# Fitting a minibinder to a pentapeptide repeat protein

The binder covers a surface made mostly of loops, where hydrophobic side chains lie among charged and polar ones. The target is a pentapeptide repeat-containing protein from Cyanobacteriota. Every structure and outcome here is computed, and no binding is measured.

Target sequence: MVSKEQVGIDFLQSSRPQRQQILWQLGISRFDFLLAIPNHLDNIACVSDFLNHPHQVKFPRLVGANLANMNLQGVNLIRGDLSGANLQNTCFINADLLFANFSHADLRGANLTGATLNETIWNNALVDGCQFGNGSGLTADQFHELSQRGAVFWLKDGTDI

Starting binder, 80 residues: MSEREKVEEVIDEAVWQLMEELEEQAKKRGKTKKDYRVLSADLEREGNVIRIKFVVRERADEPKGSPKAYMILEKEMKIR

Each design applies swaps to the running best, initially this starting binder. Residues belong to the binder unless marked as the target's.

## 1. E13K and A41R

Glu13 in helix 1 forms a salt bridge with target Lys58, while Ala41 in strand 1 meets target Leu98 and Asn118. Do E13K and A41R leave predicted binding increased, decreased or unchanged?

Greatly decreased, with no reliable binding pose. Lys13 may repel its former partner, and arginine may crowd the strand.

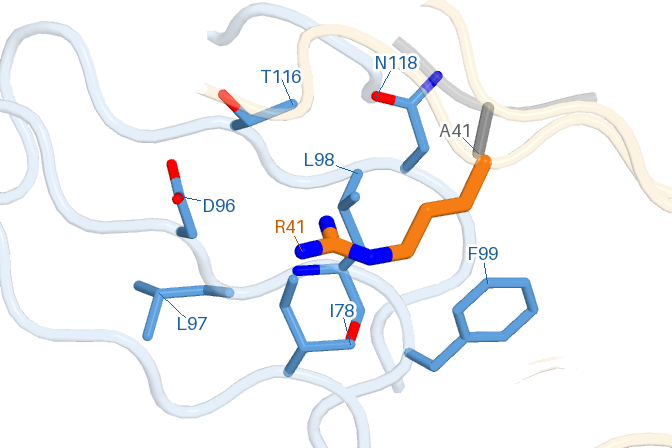
A41R laid onto the earlier pose near target Leu98 and Asn118, with the old side chain gray, the new one orange and target residues blue. Each close-up shows one of several predicted models, with close polar atoms joined by dashes; some don't hold up in repeat predictions, and the text doesn't count them.

## 2. W16Y and R37Y

Helical Trp16 rests against target Arg30, Lys58 and Phe59, and Arg37 in strand 1 pairs with target Asp96. Which way does predicted affinity move with W16Y and R37Y?

Sharply downward, and the binder's placement becomes uncertain. Tyrosine offers neither tryptophan's breadth nor arginine's charge, and either loss could matter.

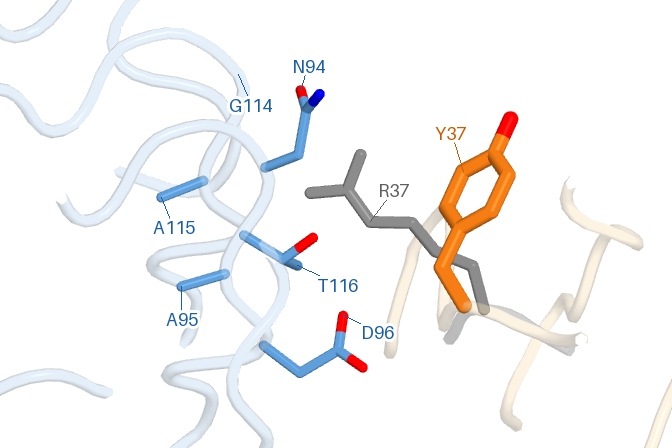
R37Y beside target Asn94, Asp96 and Gly114.

## 3. I11E and R59N

Helical Ile11 touches target Arg79 and Phe99, and loop residue Arg59 pairs with target Asp96. Is it true that I11E and R59N would impair recognition?

True, modelled recognition is impaired, and no convincing pose emerges. Losing a hydrophobic contact, a salt bridge or both is the likely cause.

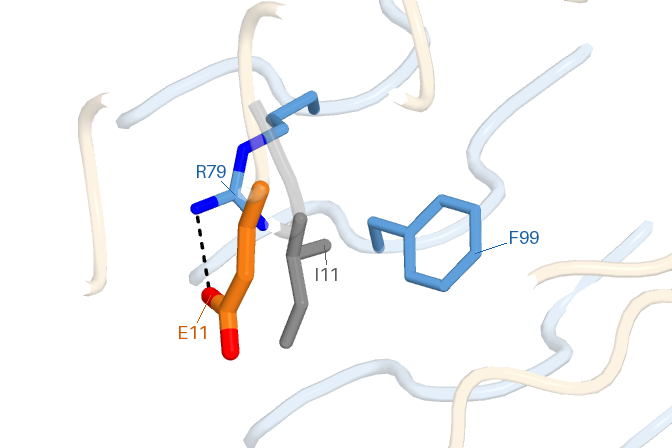
I11E beside target Arg79 and Phe99.

## 4. V15I and S40D

Helical Val15 lies against target Phe59 and Phe99, while Ser40 in strand 1 grazes target Thr116 and Asn118. Could V15I and S40D weaken the interaction?

Unlikely; they are predicted to strengthen it greatly, and both carry forward. Ile15 keeps both aromatic partners and reaches target Arg79, Asp40 hydrogen-bonds to target Asn118, and the Val38 backbone bonds to target Asp96. Fuller packing and added bonds may share the credit.

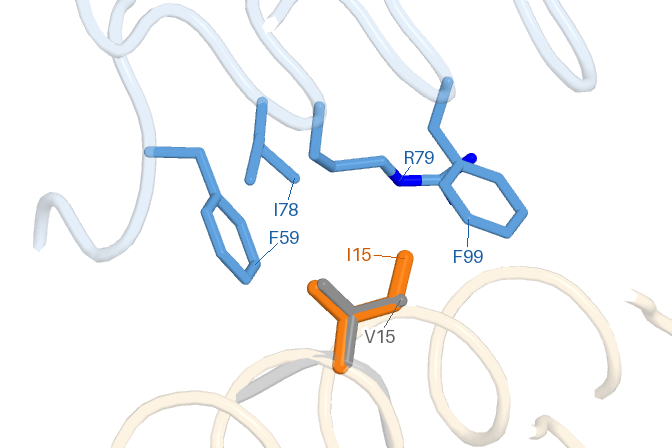
V15I among target Phe59, Arg79 and Phe99.

## 5. D12L and D40S

Helical Asp12 touches target Phe59 and pairs with target Arg79, while Asp40 bonds to target Asn118. Plainly, do D12L and D40S help or harm binding?

They harm predicted binding badly, leaving no dependable pose. Both swaps remove a carboxylate that has a partner, which probably explains the drop.

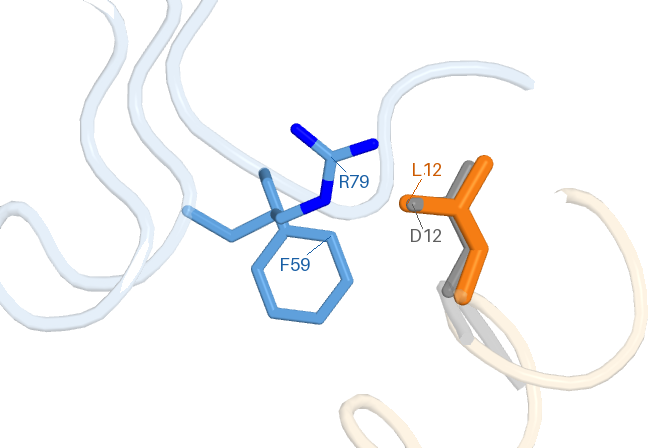
D12L beside target Phe59 and Arg79.

## 6. M19Q and R37K

Helical Met19 contacts target Ile78, and Arg37 engages target Asp96 and nearby backbone. Does the design with M19Q and R37K bind more tightly than the running best?

Yes, more tightly in the prediction, so both swaps stay. Gln19 keeps its contact and hydrogen-bonds to target Asn76. Lys37 retains the salt bridge, trading some backbone bonds for a bond to target Thr116. Either new polar pairing could account for the gain.

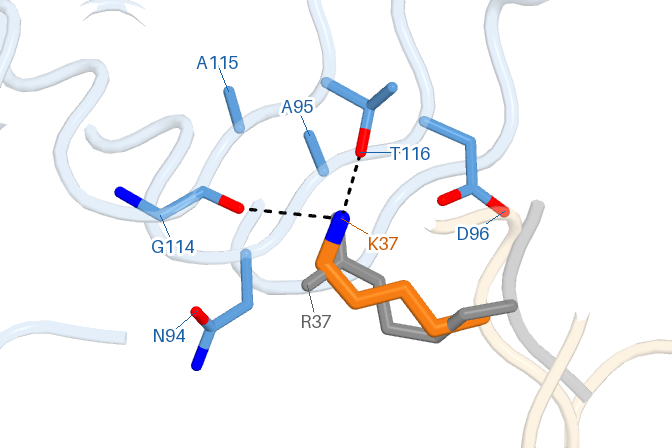
R37K among target Asp96, Gly114 and Thr116.

## 7. D12K and Y36F

Asp12 pairs with target Arg79, while Tyr36 in strand 1 only brushes target Asp96. Is computed binding increased, decreased or unchanged by D12K and Y36F?

Greatly decreased. Phe36 remains peripheral, but Lys12 lies against target Arg79 without the salt bridge, suggesting charge repulsion.

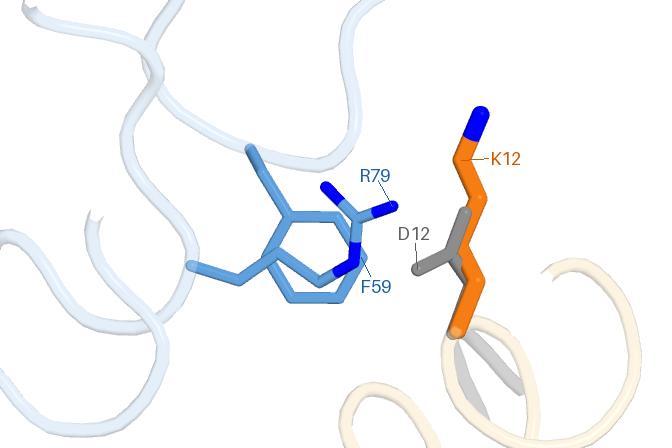
D12K beside target Phe59 and Arg79.

## 8. A41F and F54Y

The Ala41 backbone bonds to target Asn118, and Phe54 in strand 2 skims target Ile78 and Phe99. Where do A41F and F54Y send predicted affinity?

Far downward. Phe41 adds contacts with target Leu98, Phe99 and Glu119, and Tyr54 stays marginal. However, Lys37 loses its salt bridge and Leu43 leaves target Phe99, so the added bulk may displace the strand.

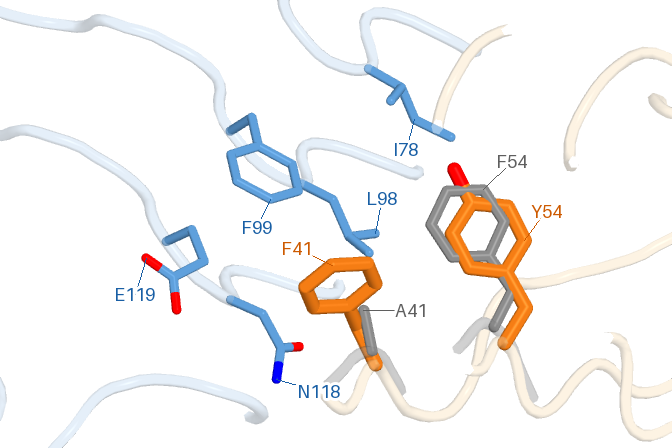
A41F and F54Y near target Leu98, Phe99 and Asn118.

## 9. K37H and A41I

Lys37 pairs with target Asp96, and Ala41 sits against target Asn118. Would K37H and A41I impair recognition?

Yes, predicted recognition suffers severely, with no trustworthy pose. Histidine is shorter than lysine and mostly neutral, so it probably pairs poorly, while branched isoleucine may not fit alanine's space.

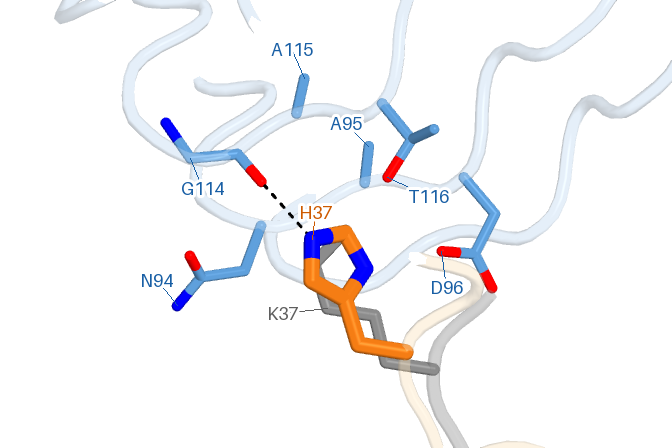
K37H near target Asp96 and Thr116.

## 10. Q19L and R59A

Gln19 bonds to target Asn76, while Arg59 engages target Asp96 and the backbone of target Gly74 and Asn94. Could Q19L and R59A weaken the interaction?

Yes, a large weakening is predicted. Leu19 hardly reaches the target, and Ala59 makes no lasting contact. Neither side chain can hydrogen-bond, a likely handicap on this polar patch.

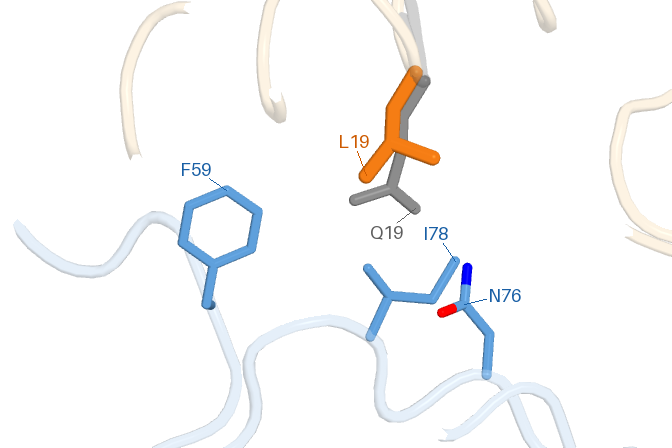
Q19L near target Asn76 and Ile78.

## 11. V38R and I52V

Val38 in strand 1 nestles against target Asp96 and Leu98, and Ile52 in strand 2 touches target Phe99. Do V38R and I52V help or harm?

They do great harm to modelled binding, and the pose is unresolved. Arginine may sit poorly in a partly hydrophobic site, and the shorter Val52 may also contribute.

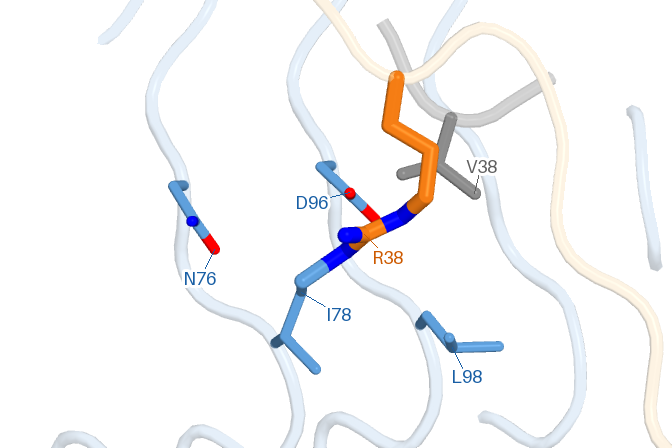
V38R near target Ile78, Asp96 and Leu98.

## 12. D12E and D40L

Asp12 pairs with target Arg79, and Asp40 bonds to target Asn118. Do D12E and D40L give tighter binding than the running best?

No, predicted binding is much looser. Glu12 preserves its salt bridge, while Leu40 gives up the hydrogen bond and meets target Leu98 and Phe99. Lys37 loses its links to target Asp96 and Thr116, suggesting that the new packing disturbs the strand.

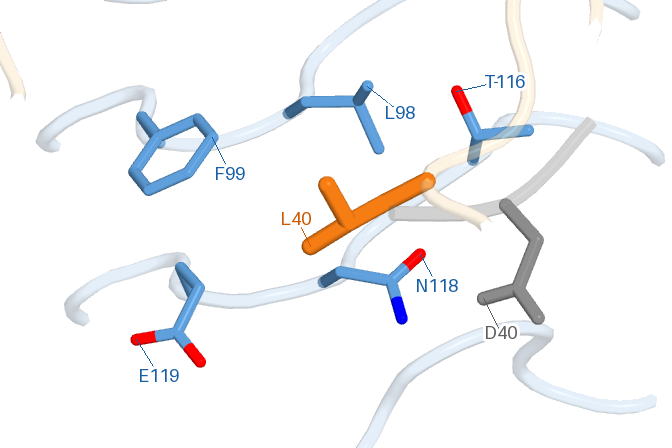
D40L near target Leu98, Phe99 and Asn118.

## 13. L43H and R59T

Leu43 in strand 1 leans on target Phe99, and Arg59 pairs with target Asp96. Do L43H and R59T increase binding, decrease it or leave it unchanged?

They decrease predicted binding greatly. His43 keeps its contact and bonds to target Glu119, but Thr59 disengages and Val38 loses its backbone bond to target Asp96. Those losses probably outweigh the gain.

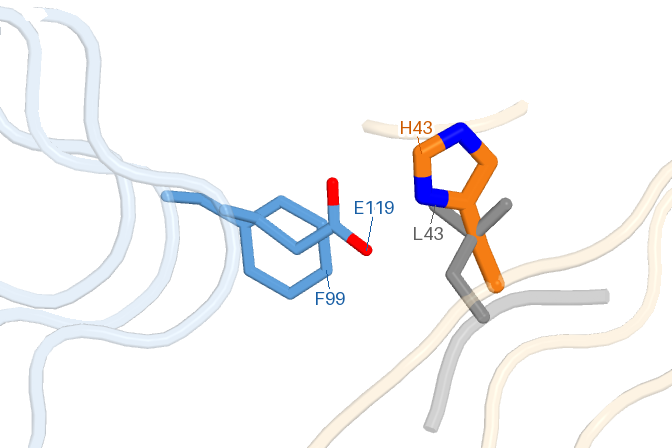
L43H beside target Phe99 and Glu119.

## 14. V38T and R57I

Val38 touches target Asp96 and Leu98, while Arg57 in strand 2 has no regular target partner. Which way does computed affinity move with V38T and R57I?

Steeply downward. Thr38 keeps the backbone bonds but no longer nestles against target Asp96, and Ile57 stays unengaged. These modest changes do not explain so large a drop.

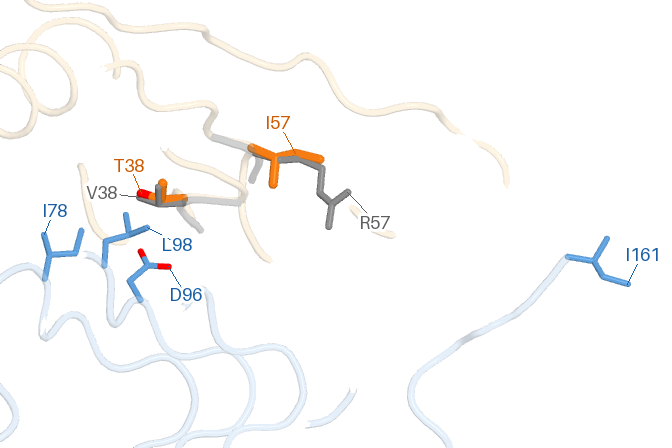
V38T and R57I with target Ile78, Asp96 and Leu98.

## 15. A14L and K33E

Helical Ala14 makes no lasting target contact, and loop residue Lys33 grazes target Asn76. Is it true that A14L and K33E would impair recognition?

Not true; predicted recognition improves, and both swaps carry forward. Neither new residue holds the target, though Ile11 gains contact with target Arg79 and Phe99. The effect may be indirect, through helix positioning or overall charge.

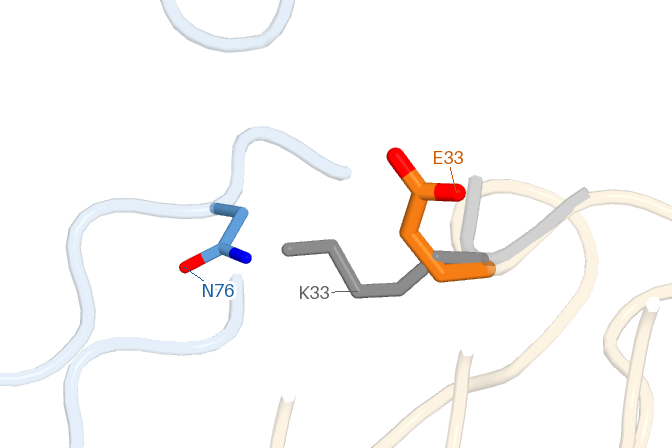
K33E with target Asn76.

## 16. E8Q and I15N

Helical Glu8 pairs with target Arg79, and Ile15 contacts target Phe59, Arg79 and Phe99. Could E8Q and I15N weaken the interaction?

Yes, it is expected to weaken greatly. Gln8 loses the salt bridge, and both Asn15 and Ile11 lose touch with target Arg79. Asn15 still meets both aromatic rings, probably poor company for an amide.

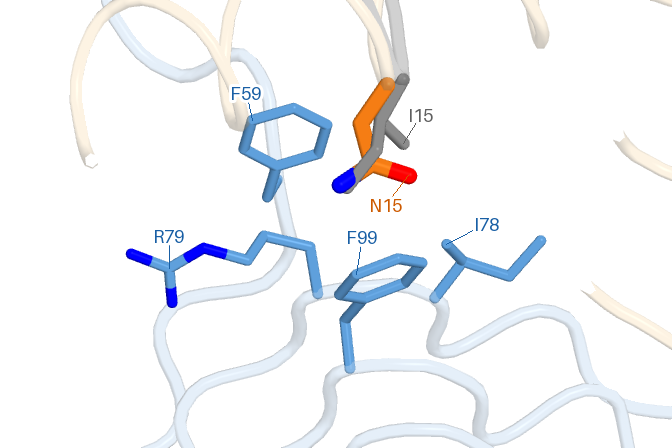
I15N among target Phe59, Arg79 and Phe99.

## 17. V38Y and L39Q

Val38 lies against target Asp96 and Leu98, while neighboring Leu39 brushes target Thr116 and Ser136. Do V38Y and L39Q help or harm?

Neither, really: predicted binding is similar, so the running best stands. Tyr38 preserves the backbone bonds and packing and reaches target Ile78, while Gln39 stays peripheral. The site apparently has room for a ring.

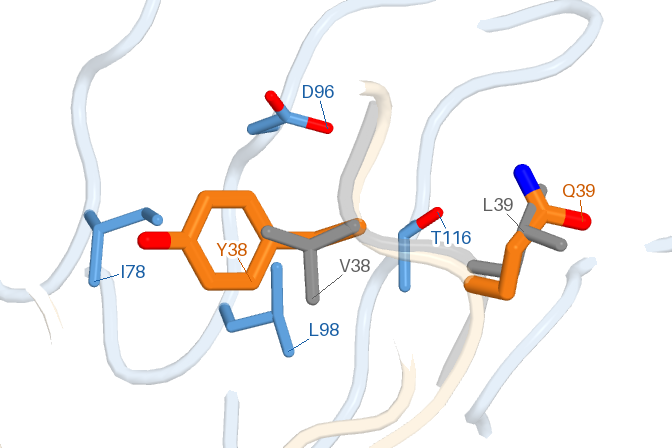
V38Y and L39Q near target Ile78, Leu98 and Thr116.

## 18. L39F and F54K

Leu39 lightly touches target Thr116 and Ser136, and Phe54 skims target Ile78 and Phe99. Does the design with L39F and F54K bind more tightly than the running best?

No, far less tightly by prediction. Both positions remain marginal, yet Gln19 loses its hydrogen bond and Lys37 its salt bridge. Lysine replacing an aromatic residue may disturb the binder's own packing.

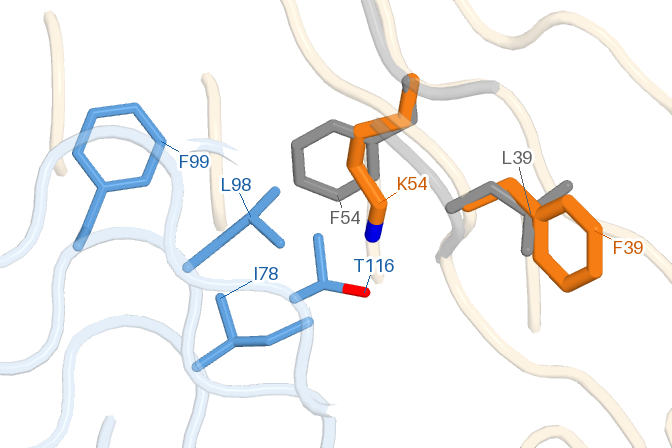
F54K and L39F near target Ile78, Leu98 and Thr116.

## What does this target want from a binder?

The best design overall is design 15, which carries A14L, V15I, M19Q, K33E, R37K and S40D. It is predicted to bind far better than the start, with a confidently modelled interface.

Final sequence: MSEREKVEEVIDELIWQLQEELEEQAKKRGKTEKDYKVLDADLEREGNVIRIKFVVRERADEPKGSPKAYMILEKEMKIR

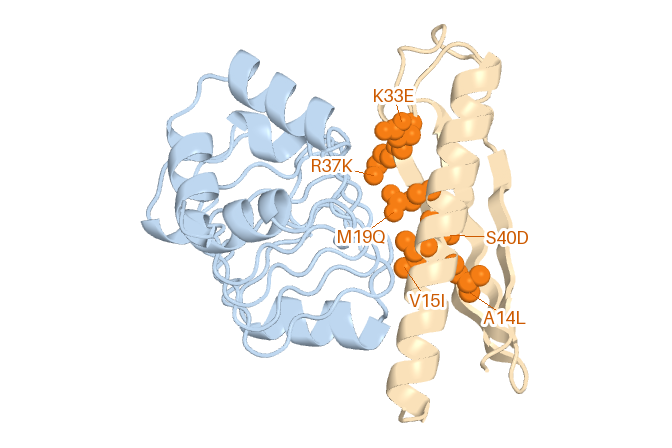
The final complex, with the target pale blue, the binder pale orange and side chains that differ from the start as orange spheres.

Because the swaps come in pairs, single-position preferences are inferences. Along the helix, the predictions favor hydrophobic Ile11 and Ile15 over the patch around target Phe99, with Trp16 against target Arg30 and Lys58. They also favor acids at positions 8 and 12 for target Arg79, an acid at 13 for target Lys58, and an amide at 19 for target Asn76.

Elsewhere, they favor long, positive side chains at 37 and 59 for target Asp96, and aspartate at 40 for target Asn118. Backbone bonds at 38 and 41 hold the first strand, with valine or tyrosine at 38 and small alanine at 41. Leu43 and Ile52 add hydrophobic cover for target Phe99.

The predictions disfavor removing or reversing paired charges, enlarging position 41, and making positions 11, 15 or 54 more polar. Extra hydrophobic contact appears to be a poor trade when it costs the bonds around target Asp96.